# Reshaping an antibody Fv against a lipoxygenase homology domain protein

Our target was lipoxygenase homology domain-containing protein 1-like isoform X1, from Physella acuta.

Target sequence: MSYVTVFGLLCLAVSIQTELTTKTPYIITVKTGTKFAAGTDATVFMKLNGLKGTTSKVVIEDKNATYFEMNCADHFIIMDDDVGQITSIEIGHDNSGIGPGWFLDNVEVAQVIGVYDNITEVPSLIKTRFDLQEWIPKDEKSKKLVKIITATSTETKPI

Starting Fv, numbered sequentially along each chain: VH: QVQLVQSGAEVKKPGSSVKVSCKTSGGSFLLSFINWVRQAPGQGPEWMGRVLPVLDDTNYAQKFQGRITITADKSTSTAYMELSSLTSEDTAIYYCARASPHRKRDALDYWGQGTLVTVSS VL: QSVLTQPPSASGTPGQRVTISCSGSSSNIGSSYVNWYQHLPGTAPKLLMSSNDKRPSGVPARFSGSKSGTSASLAISGLRSEDEADYYCASADIETDSLVFGGGTKLTVL

A model of the two together, with the target as the first chain:
């Protein structure tokens, strides 16, 4: 105890480590439907709402690549705080571009759950499905259009 | 430092199969696309397919549909590519290579050393 | 036959600027990023240029890339003997849901 008690600052210095946050990967698969002109040229954004909180807004914009084409699945990985099991998502577009309307079929979000510091546990994958099968239409009155989609199903699998 | 280490060279007879391994280290195996690319003598590289290990999500080039299988063993961070019904036209160096799945950009930022597969009778 | 078209060879003398072209279509280069790979004999291919014009860590500044329409170009300024290699362009193709490559350009330093 000779060194530590004189320097309660060492305890404060160790407490500085509490500023480190653990980011969790979210694997997001977005399926654009098969309706005529289903794709969108608009900037797409989303948020993931879970039992413990909500992710930061994810914005998909890239003038050098094409996303969200008819009948395509697009994969994205984001790193954010652990929000727990996802119960709903917010997804939409900013009504930009020439063809901003978007027929969204579904979104699937996969989360890695588990603790490897206990070697007897194997991490699990929670896959949460969000079916829409609707247009997120062009909105002539607003710059943004958002749908809130409640989870359709949840599946847990070991990794 | 990311590393991809492949299994050794193989000599195969026509009609048989080959399974090439690709062990990764120093990066996230689960969150990376593991791609397979081959190059036959005098030819350009040819993409064969890929897997995203965390989802077991695979995508194969149409040319190889029906005779290629790509798998991921998450416990060993090892991907495998199996090609069946081999012919002499399958003689090539087979590479595995990694890409981040953040966008439709599929830059193969790390490559294995290559595995020579020779198909001859 | 390769989906993307490159000249089969290129040459230059030390200090020269050399360009290597890559031609594709609206389904690949026109809709996706272009990446370039350098392949030195006896080694694995190396990512030389990503996202049309981004230089990975460790790649000399004398390498540059560009994309216009359905075509891309790799430029090497201040050519050096160690640049003698095969060079490949690559892109995603949204119609075939695949990666496509050029046939390669063998660069000779005279």
């Amino acid at each position: 105890m000779s060194y530590v008690t004189v320097f309660g600052l060492l305890c404060l210095a160790v407490s500085i480590q509490t500023e480190l946050t653990t980011k969790t990967p979210y694997i997001i698969t977005v399926k654009t439907g098969t309706k005529f002109a289903a794709g969108t040229d608009a900037t797409v954004f989303m948020k993931l709402n879970g039992l413990k909180g909500t992710t930061s807004k994810v914005v998909i914009e890239d003038k050098n690549a094409t996303y969200f084409e008819m009948n395509c699945a697009d994969h994205f990985i984001i790193m954010d705080d652990d929000v727990g099991q996802i119960t709903s998502i917010e997804i939409g577009h900013d009504n930009s571009g020439i063809g901003p309307g978007w027929f969204l079929d579904n979104v699937e979000v996969a989360q890695v759950i588990g603790v490897y510091d206990n070697i007897t546990e194997v991490p699990s994958l929670i896959k949460t499905r969000f079916d829409l099968q609707e247009w997120i239409p062009k909105d002539e009155k607003s710059k943004k259009l958002v749908k809130i989609i409640t989870a359709t199903s949840t599946e847990t699998k070991p990794i | 430092q990311v590393q991809l280490v492949q299994s050794g060279a193989e000599v195969k007879k026509p009609g048989s199969s080959v399974k090439v391994s690709c062990k990764t280290s120093g990066g996230s195996f689960l969150l990376s696309f593991i791609n397979w690319v081959r190059q036959a003598p005098g030819q350009g590289p040819e993409w064969m397919g890929r897997v995203l290990p965390v989802l077991d999500d695979t995508n194969y080039a149409q040319k190889f549909q029906g005779r290629i299988t790509i798998t991921a063993d998450k416990s060993t961070s090892t991907a495998y590519m199996e090609l069946s019904s081999l012919t002499s036209e399958d003689t090539a160096i087979y590479y595995c290579a990694r890409a981040s799945p953040h966008r439709k950009r599929d830059a193969l930022d790390y490559w294995g050393q290559g595995t020579l597969v020779t198909v001859s009778s | 036959q390769s989906v993307l078209t490159q000249p089969p060879s290129a040459s230059g003398t030390p200090g020269q600027r050399v360009t290597i072209s890559c031609s594709g279509s609206s389904s690949n280069i026109g809709s996706s990023y272009v990446n370039w790979y350098q392949h030195l004999p006896g080694t694995a291919p190396k990512l030389l240029m990503s996202s049309n014009d981004k230089r990975p860590s460790g790649v000399p500044a004398r390498f540059s890339g560009s994309k216009s329409g359905t075509s891309a170009s790799l430029a090497i300024s201040g050519l050096r003997s160690e640049d003698e290699a095969d060079y490949y362009c690559a892109s995603a193709d949204i119609e075939t849901d695949s990666l496509v490559f050029g046939g390669g350009t063998k660069l000779t330093v005279l």

Every structure and binding outcome here came from computation rather than experiment.

## Mutant 1

We began with heavy Pro101Thr + His102Arg + Lys104Asn, and predicted affinity decreased sharply. In CDR-H3, Pro101 had rested on target Ile77, His102 had grazed the same strand, and Lys104 had contacted target Thr66 and Tyr67 while pairing with Asp74. The mutant could not be placed reliably, so we could not tell which edit mattered. The starting Fv remained the working design.

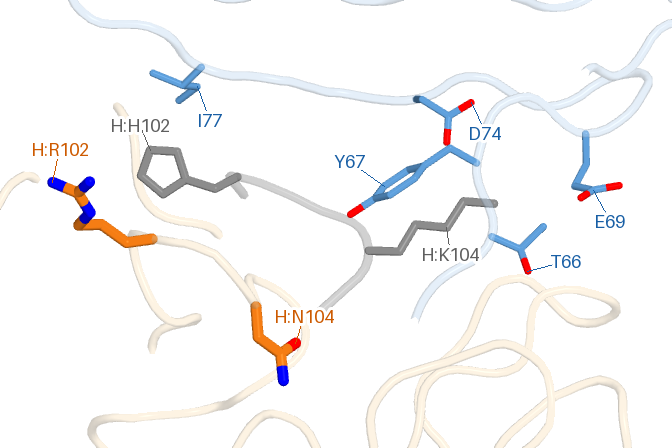
Heavy His102Arg + Lys104Asn are overlaid on the earlier pose, with old side chains gray, new ones orange, and target residues, including Thr66, Asp74 and Ile77, blue. Here and below, any dashes link polar atoms that lie close in one sampled model; some don't hold up in repeat predictions, and the text doesn't count them.

## Mutant 2

Heavy Pro101Ser + light Ser31Gly + light Ser98Thr was predicted to be tolerated, with no clear change. The small, polar heavy Ser101 let go of target Ile77, while light Gly31 kept a backbone hydrogen bond to target Thr66, which needs no side chain. Light position 98 stayed unengaged. New contacts elsewhere, including heavy Phe33 on target His75, may have compensated. These edits were not kept.

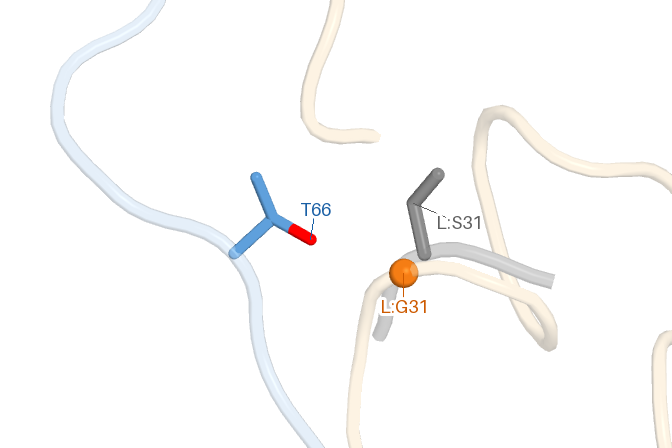
Light Ser31Gly is shown beside target Thr66.

## Mutant 3

With heavy Leu31Tyr + heavy Pro101Ile + light Ser31Arg, computed binding went up. In CDR-H1, Tyr31 covered target Pro25, Ile27 and Ile77, as leucine had, and also reached Val112. Heavy Ile101 held target Ile77 and added His75. In CDR-L1, Arg31 kept the backbone bond to target Thr66 and gained a salt bridge to Glu69.

Fuller coverage of the hydrophobic strands and a matched pair of charges could each have helped. This became the working design.

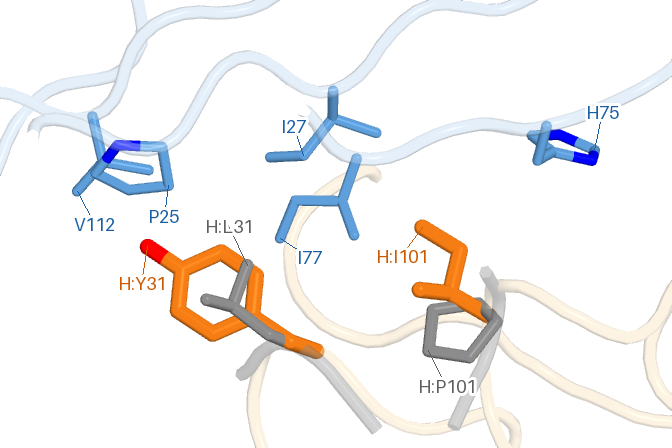
Heavy Leu31Tyr + Pro101Ile appear with target Pro25, Ile27, His75, Ile77 and Val112.

## Mutant 4

Next came heavy Tyr31Leu + heavy His102Ser + light Arg31Ser, which was expected to reduce affinity. Heavy Leu31 lost target Pro25 and Val112, and light Ser31 lost its bonds to target Glu69 and Thr66. Heavy position 102 had no stable contact either way. Notice that two edits were reversions, suggesting that the tyrosine, the arginine or both had been useful. We kept the working design.

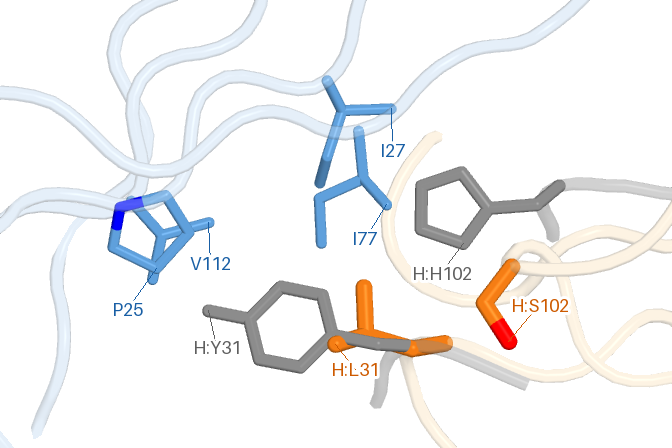
Heavy Tyr31Leu + His102Ser are drawn with target Pro25, Ile27, Ile77 and Val112.

## Mutant 5

Heavy Leu30Ala + Leu55Trp + Ile101Val was far less likely to bind, by the model, and was dropped. Leu30 had only brushed target Ile159, but Leu55 in CDR-H2 had sat on target Ile27, and Ile101 on target His75 and Ile77. Tryptophan may have been too bulky, or valine too short, though no dependable complex emerged to show it.

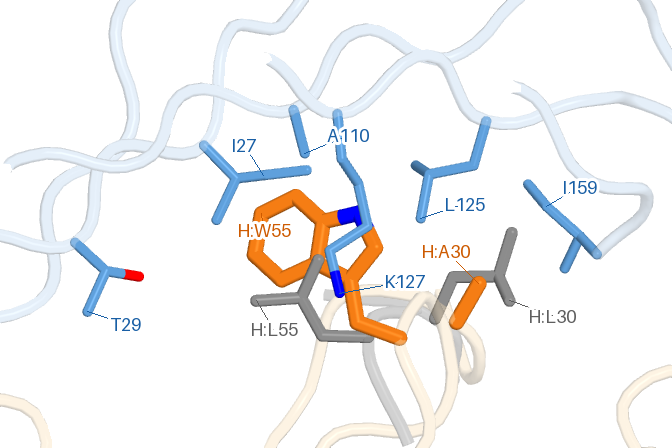
Heavy Leu55Trp + Leu30Ala are overlaid on the earlier pose near target Ile27, Leu125 and Ile159.

## Mutant 6

For heavy Phe33Tyr + Ser100Pro + His102Asn, predicted affinity increased. Tyr33 kept an aromatic ring against target His75 and added a hydrogen bond to it. Where histidine had found no lasting partner, Asn102 bonded to the backbone of target Phe76 and Ile77, and its own backbone bonded to target Tyr67. A small amide is well suited to exposed backbone groups on a strand.

Heavy Pro100 made no stable contact but may have stiffened the loop. The Fv also shifted, bringing heavy Leu52 onto target His75 and heavy Lys74 onto target Tyr116, while heavy Tyr31 left target Pro25 and Val112. All three edits entered the working design, with their separate contributions unknown.

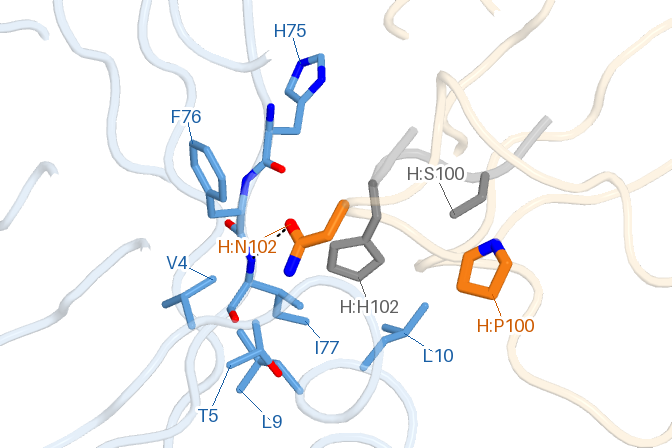
Heavy His102Asn + Ser100Pro appear with target His75, Phe76 and Ile77.

## Mutant 7

Heavy Tyr33Gln + Asp57Tyr + Asn102Ser was predicted to be severely damaging. Tyr33 and Asp57 had both hydrogen-bonded to target His75, and Asn102 had held the target backbone just beyond it. Disturbing that whole polar network at once was a plausible cause, although the new arrangement was too uncertain to inspect. The working design stood.

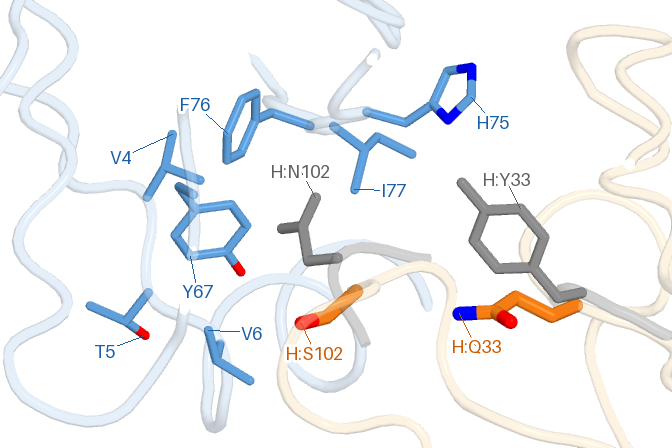
Heavy Asn102Ser + Tyr33Gln are overlaid on the earlier pose beside target Tyr67, His75, Phe76 and Ile77.

## Mutant 8

After heavy Leu55Tyr + Lys104Ile + Arg105Met, computed binding went down steeply. Arg105 had formed a salt bridge with target Asp74 and bonded to the backbone of Thr66, while Lys104 had bonded to the backbone of target Ala73. Hydrophobic side chains cannot supply those interactions. Once again, too, a large aromatic replaced the leucine on target Ile27. With no trustworthy pose, either explanation remained possible, and we kept none of the edits.

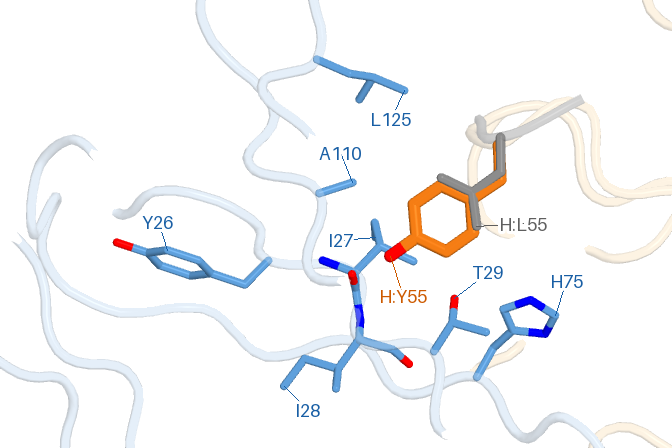
Heavy Leu55Tyr is overlaid on the earlier pose near target Ile27, Thr29 and His75.

## Mutant 9

Heavy Tyr31Asn + heavy Asn102Arg + light Arg31Asp was expected to reduce affinity greatly, and it was set aside. Think about what changed: the ring covering target Ile27 and Ile77 disappeared, a long cation replaced the backbone-binding amide, and the partner of target Glu69 turned negative, inviting repulsion. Any of these could have hurt, and the model found no convincing placement.

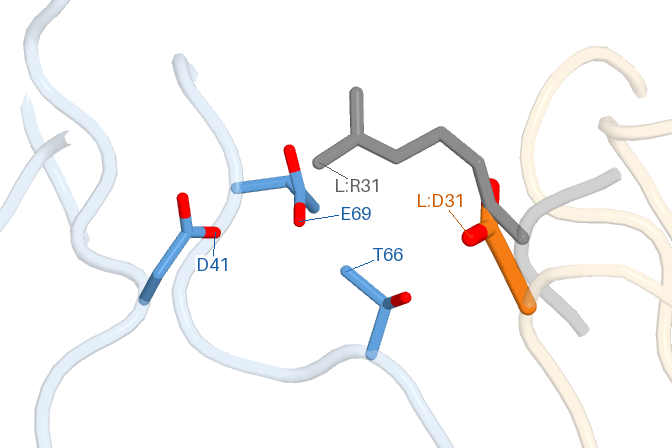
Light Arg31Asp is shown with target Asp41, Thr66 and Glu69.

## Mutant 10

With heavy Leu52Asn + heavy Ile101Leu + light Tyr33Val, predicted affinity decreased by a wide margin. Light Val33 still touched target Asn64 and added Ala65. However, heavy Asn52 lost target His75, and heavy Leu101 moved from target His75 and Ile77 to Ile27. In the shifted pose, heavy Tyr33 and Asp57 lost the histidine too. That broad retreat from target His75 seemed the likeliest cause. The working design was unchanged.

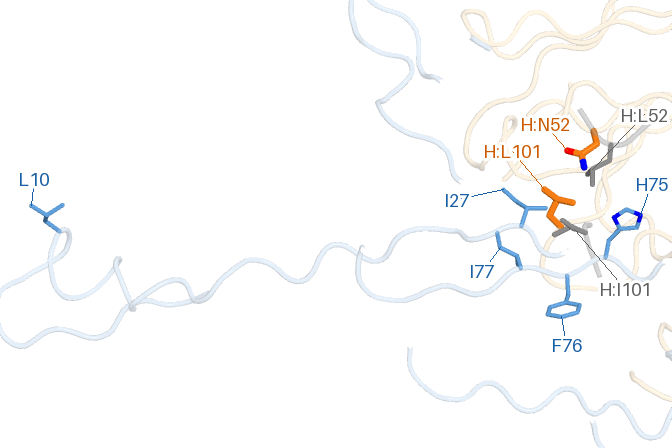
Heavy Ile101Leu + Leu52Asn are drawn with target Ile27, His75 and Ile77.

## Mutant 11

Heavy Leu52Thr + Asn102Ile + Lys104Val left the Fv much less likely to bind, by the model. Threonine offered less nonpolar surface for target His75, and neither isoleucine nor valine could reproduce the side-chain hydrogen bonds to the target backbone at Ala73, Phe76 and Ile77. That reasoning rested on the old contacts alone, since the new pose was unreliable. We left these edits behind.

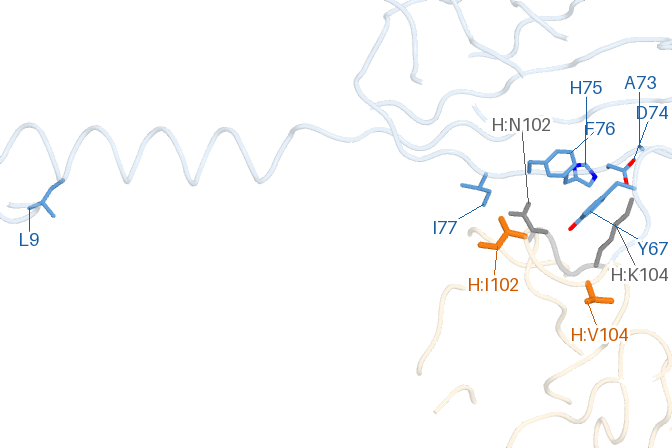
Heavy Asn102Ile + Lys104Val appear beside target Tyr67 and Ala73 through Ile77.

## Mutant 12

Heavy Tyr31Leu + Ile101Lys + Arg103Tyr was predicted to be highly damaging and was not kept. No clear binding mode emerged. Arg103 had lacked a regular partner, and we had already seen Tyr31Leu in a milder loss. Suspicion therefore fell on Lys101, which put a charge where isoleucine had lain against target His75 and Ile77, though this mutant did not isolate it.

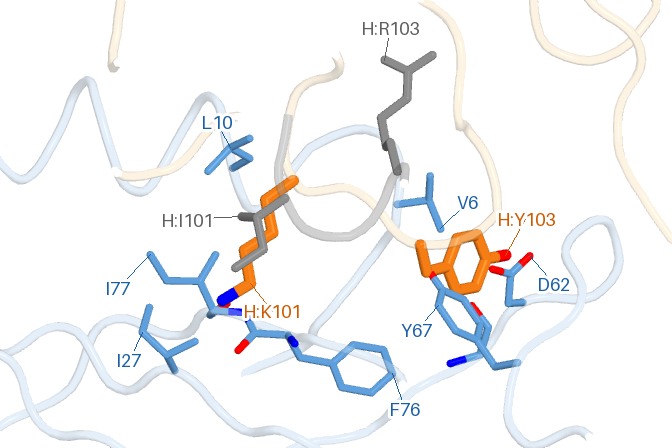
Heavy Arg103Tyr + Ile101Lys are overlaid on the earlier pose near target Asp62, Tyr67, Phe76 and Ile77.

## Mutant 13

For heavy Lys104Arg + light Ser32Thr + light Tyr33Pro, computed binding stayed about level. Heavy Arg104 lost the bond to target Ala73, light Pro33 only skimmed target Asn64 and Thr66, and light position 32 remained marginal. The pose moved, and the heavy framework released target Tyr116. Apparently these contacts mattered little. We stayed with the working design.

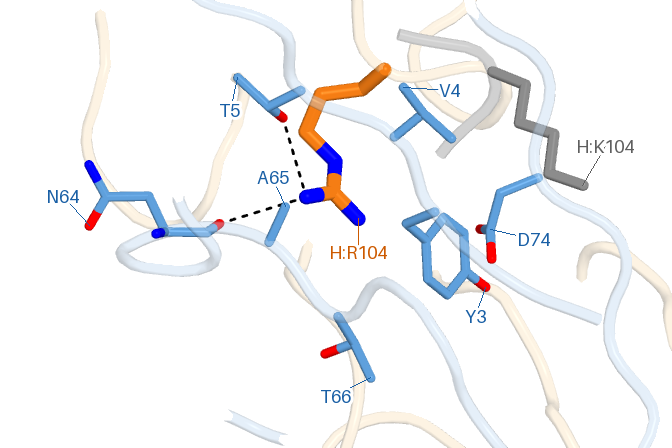
Heavy Lys104Arg is shown with target Asn64, Thr66 and Asp74.

## Mutant 14

Heavy Leu30Ser + Val54Ile + Pro100Asn was expected to reduce affinity, so it went no further. Ile54 actually added target Leu125 to its contact with Ile27, and Ser30 gave up only a glancing touch on target Ile159. The shifted framework lost target Tyr116, but that had just been tolerated. The contacts explained little here, and perhaps removing proline loosened CDR-H3.

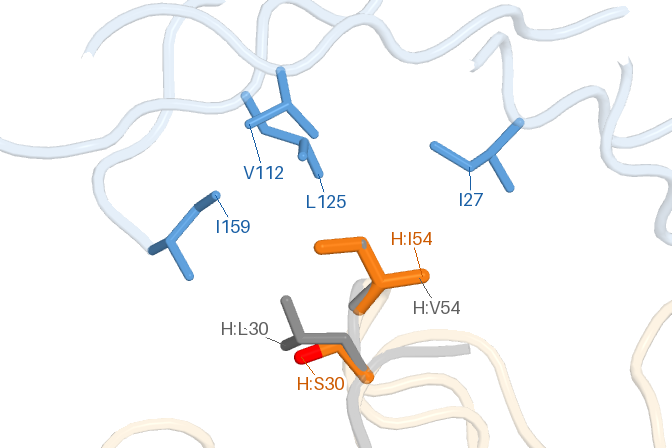
Heavy Val54Ile + Leu30Ser are drawn with target Ile27, Val112, Leu125 and Ile159.

## Mutant 15

With heavy Leu52His + heavy Asp57His + light Arg31Asn, predicted affinity decreased drastically. The heavy edits replaced a nonpolar partner and an acidic partner of target His75 with imidazole rings, while the light edit removed the charge facing target Glu69. Either site might have suffered, but the complex was too poorly defined to say. Nothing was carried forward.

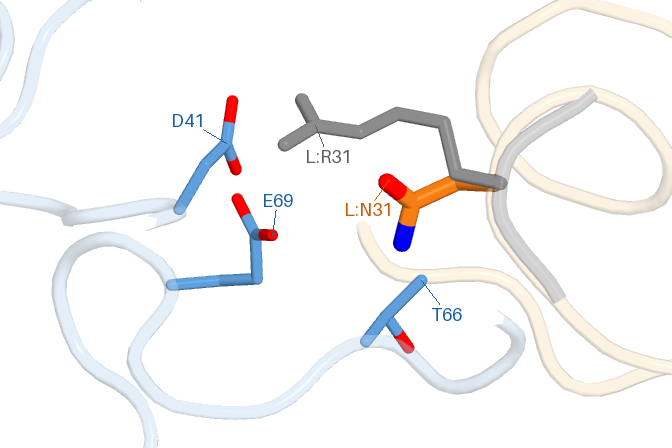
Light Arg31Asn is overlaid on the earlier pose beside target Asp41, Thr66 and Glu69.

## Mutant 16

Heavy Val54Ile + Pro100Val + Asn102Arg sent computed binding far down. Ile54 again reached target Leu125, and position 100 stayed unengaged, but Arg102 lost all the asparagine's bonds to target Tyr67, Phe76 and Ile77. As the pose shifted, heavy Tyr33 lost its packing against target His75, although heavy Lys104 gained a salt bridge to target Asp74.

Compare mutant 14, which also had Ile54 and lacked Pro100. The deeper fall here suggested a real cost to replacing Asn102. The working design held.

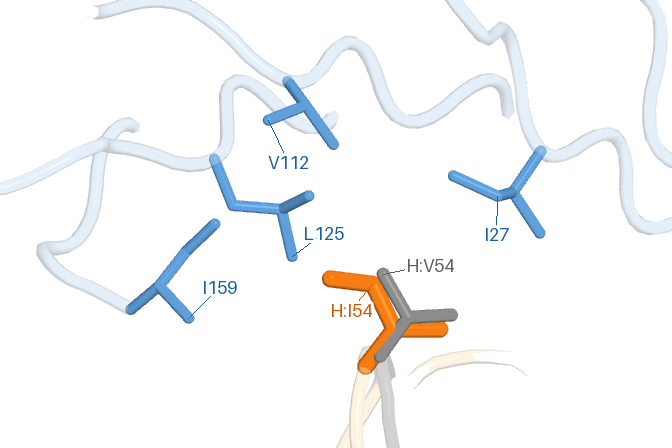
Heavy Val54Ile appears with target Ile27, Val112, Leu125 and Ile159.

## Mutant 17

Heavy Arg103His + heavy Lys104Asp + light Glu95Ser was predicted to be advantageous. Yet none of the new side chains held a stable contact, and the bond from heavy position 104 to target Ala73 disappeared. The benefit may have been indirect: as the Fv resettled away from target Tyr116, heavy Tyr31 regained target Pro25 and Val112, and heavy Arg105 came against target Tyr67. These edits joined the working design.

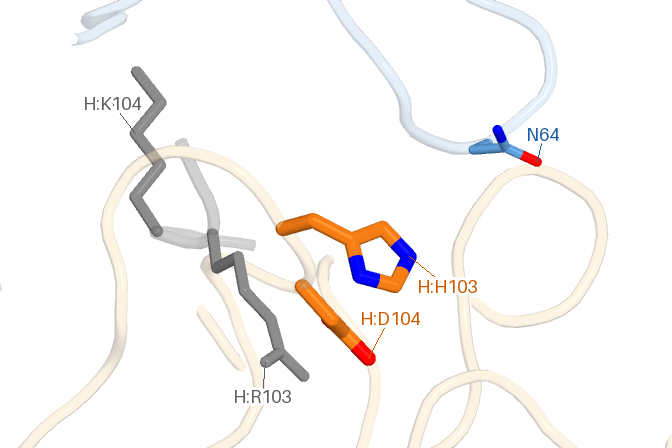
Heavy Lys104Asp + Arg103His are shown near target Asn64, with the old binder overlaid on the new pose.

## The resulting design

Mutant 17, which also carried the edits of mutants 3 and 6, was the best overall. Its predicted affinity was far above that of the starting Fv, although confidence in its modelled interface was only moderate.

Final sequence: VH: QVQLVQSGAEVKKPGSSVKVSCKTSGGSFLYSYINWVRQAPGQGPEWMGRVLPVLDDTNYAQKFQGRITITADKSTSTAYMELSSLTSEDTAIYYCARAPINHDRDALDYWGQGTLVTVSS VL: QSVLTQPPSASGTPGQRVTISCSGSSSNIGRSYVNWYQHLPGTAPKLLMSSNDKRPSGVPARFSGSKSGTSASLAISGLRSEDEADYYCASADISTDSLVFGGGTKLTVL

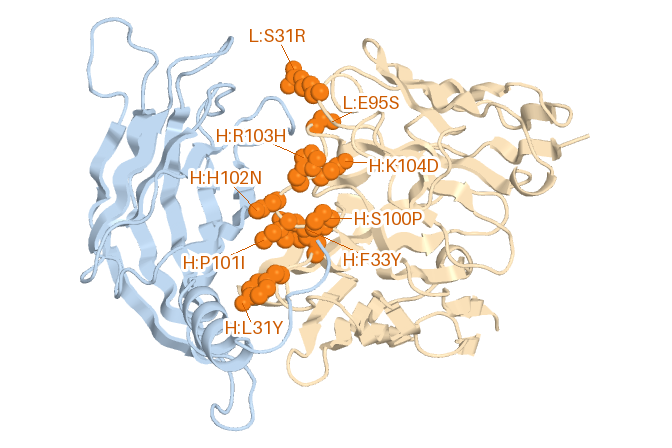
The whole final complex shows the target in pale blue and the binder in pale orange, with side chains that differ from the start as orange spheres.

## What did this target want from a binder?

The predictions favored nonpolar cover for the target's strands around Ile27 and Ile77: an aromatic at heavy 31, modest aliphatic side chains at heavy 54 and 55, and isoleucine at heavy 101. Around target His75, they favored packing combined with hydrogen bonds, supplied by heavy Tyr33, Leu52 and Asp57.

In CDR-H3, they favored a small amide at 102 for the target backbone, arginine at 105 for target Asp74, and possibly proline at 100 for loop shape. Heavy 103 and 104 did not need positive charges. The light chain worked along the target's loop, with Tyr33 on target Asn64 and Ile94 on target Thr66 and Glu69. Light Arg31 was retained, although its salt bridge was not among the final contacts.

Because edits always came in groups, the warnings remained inferences. The predictions argued against large aromatics at heavy 55, lysine at heavy 101, arginine at heavy 102, an acid facing target Glu69, and stripping target His75 of its partners.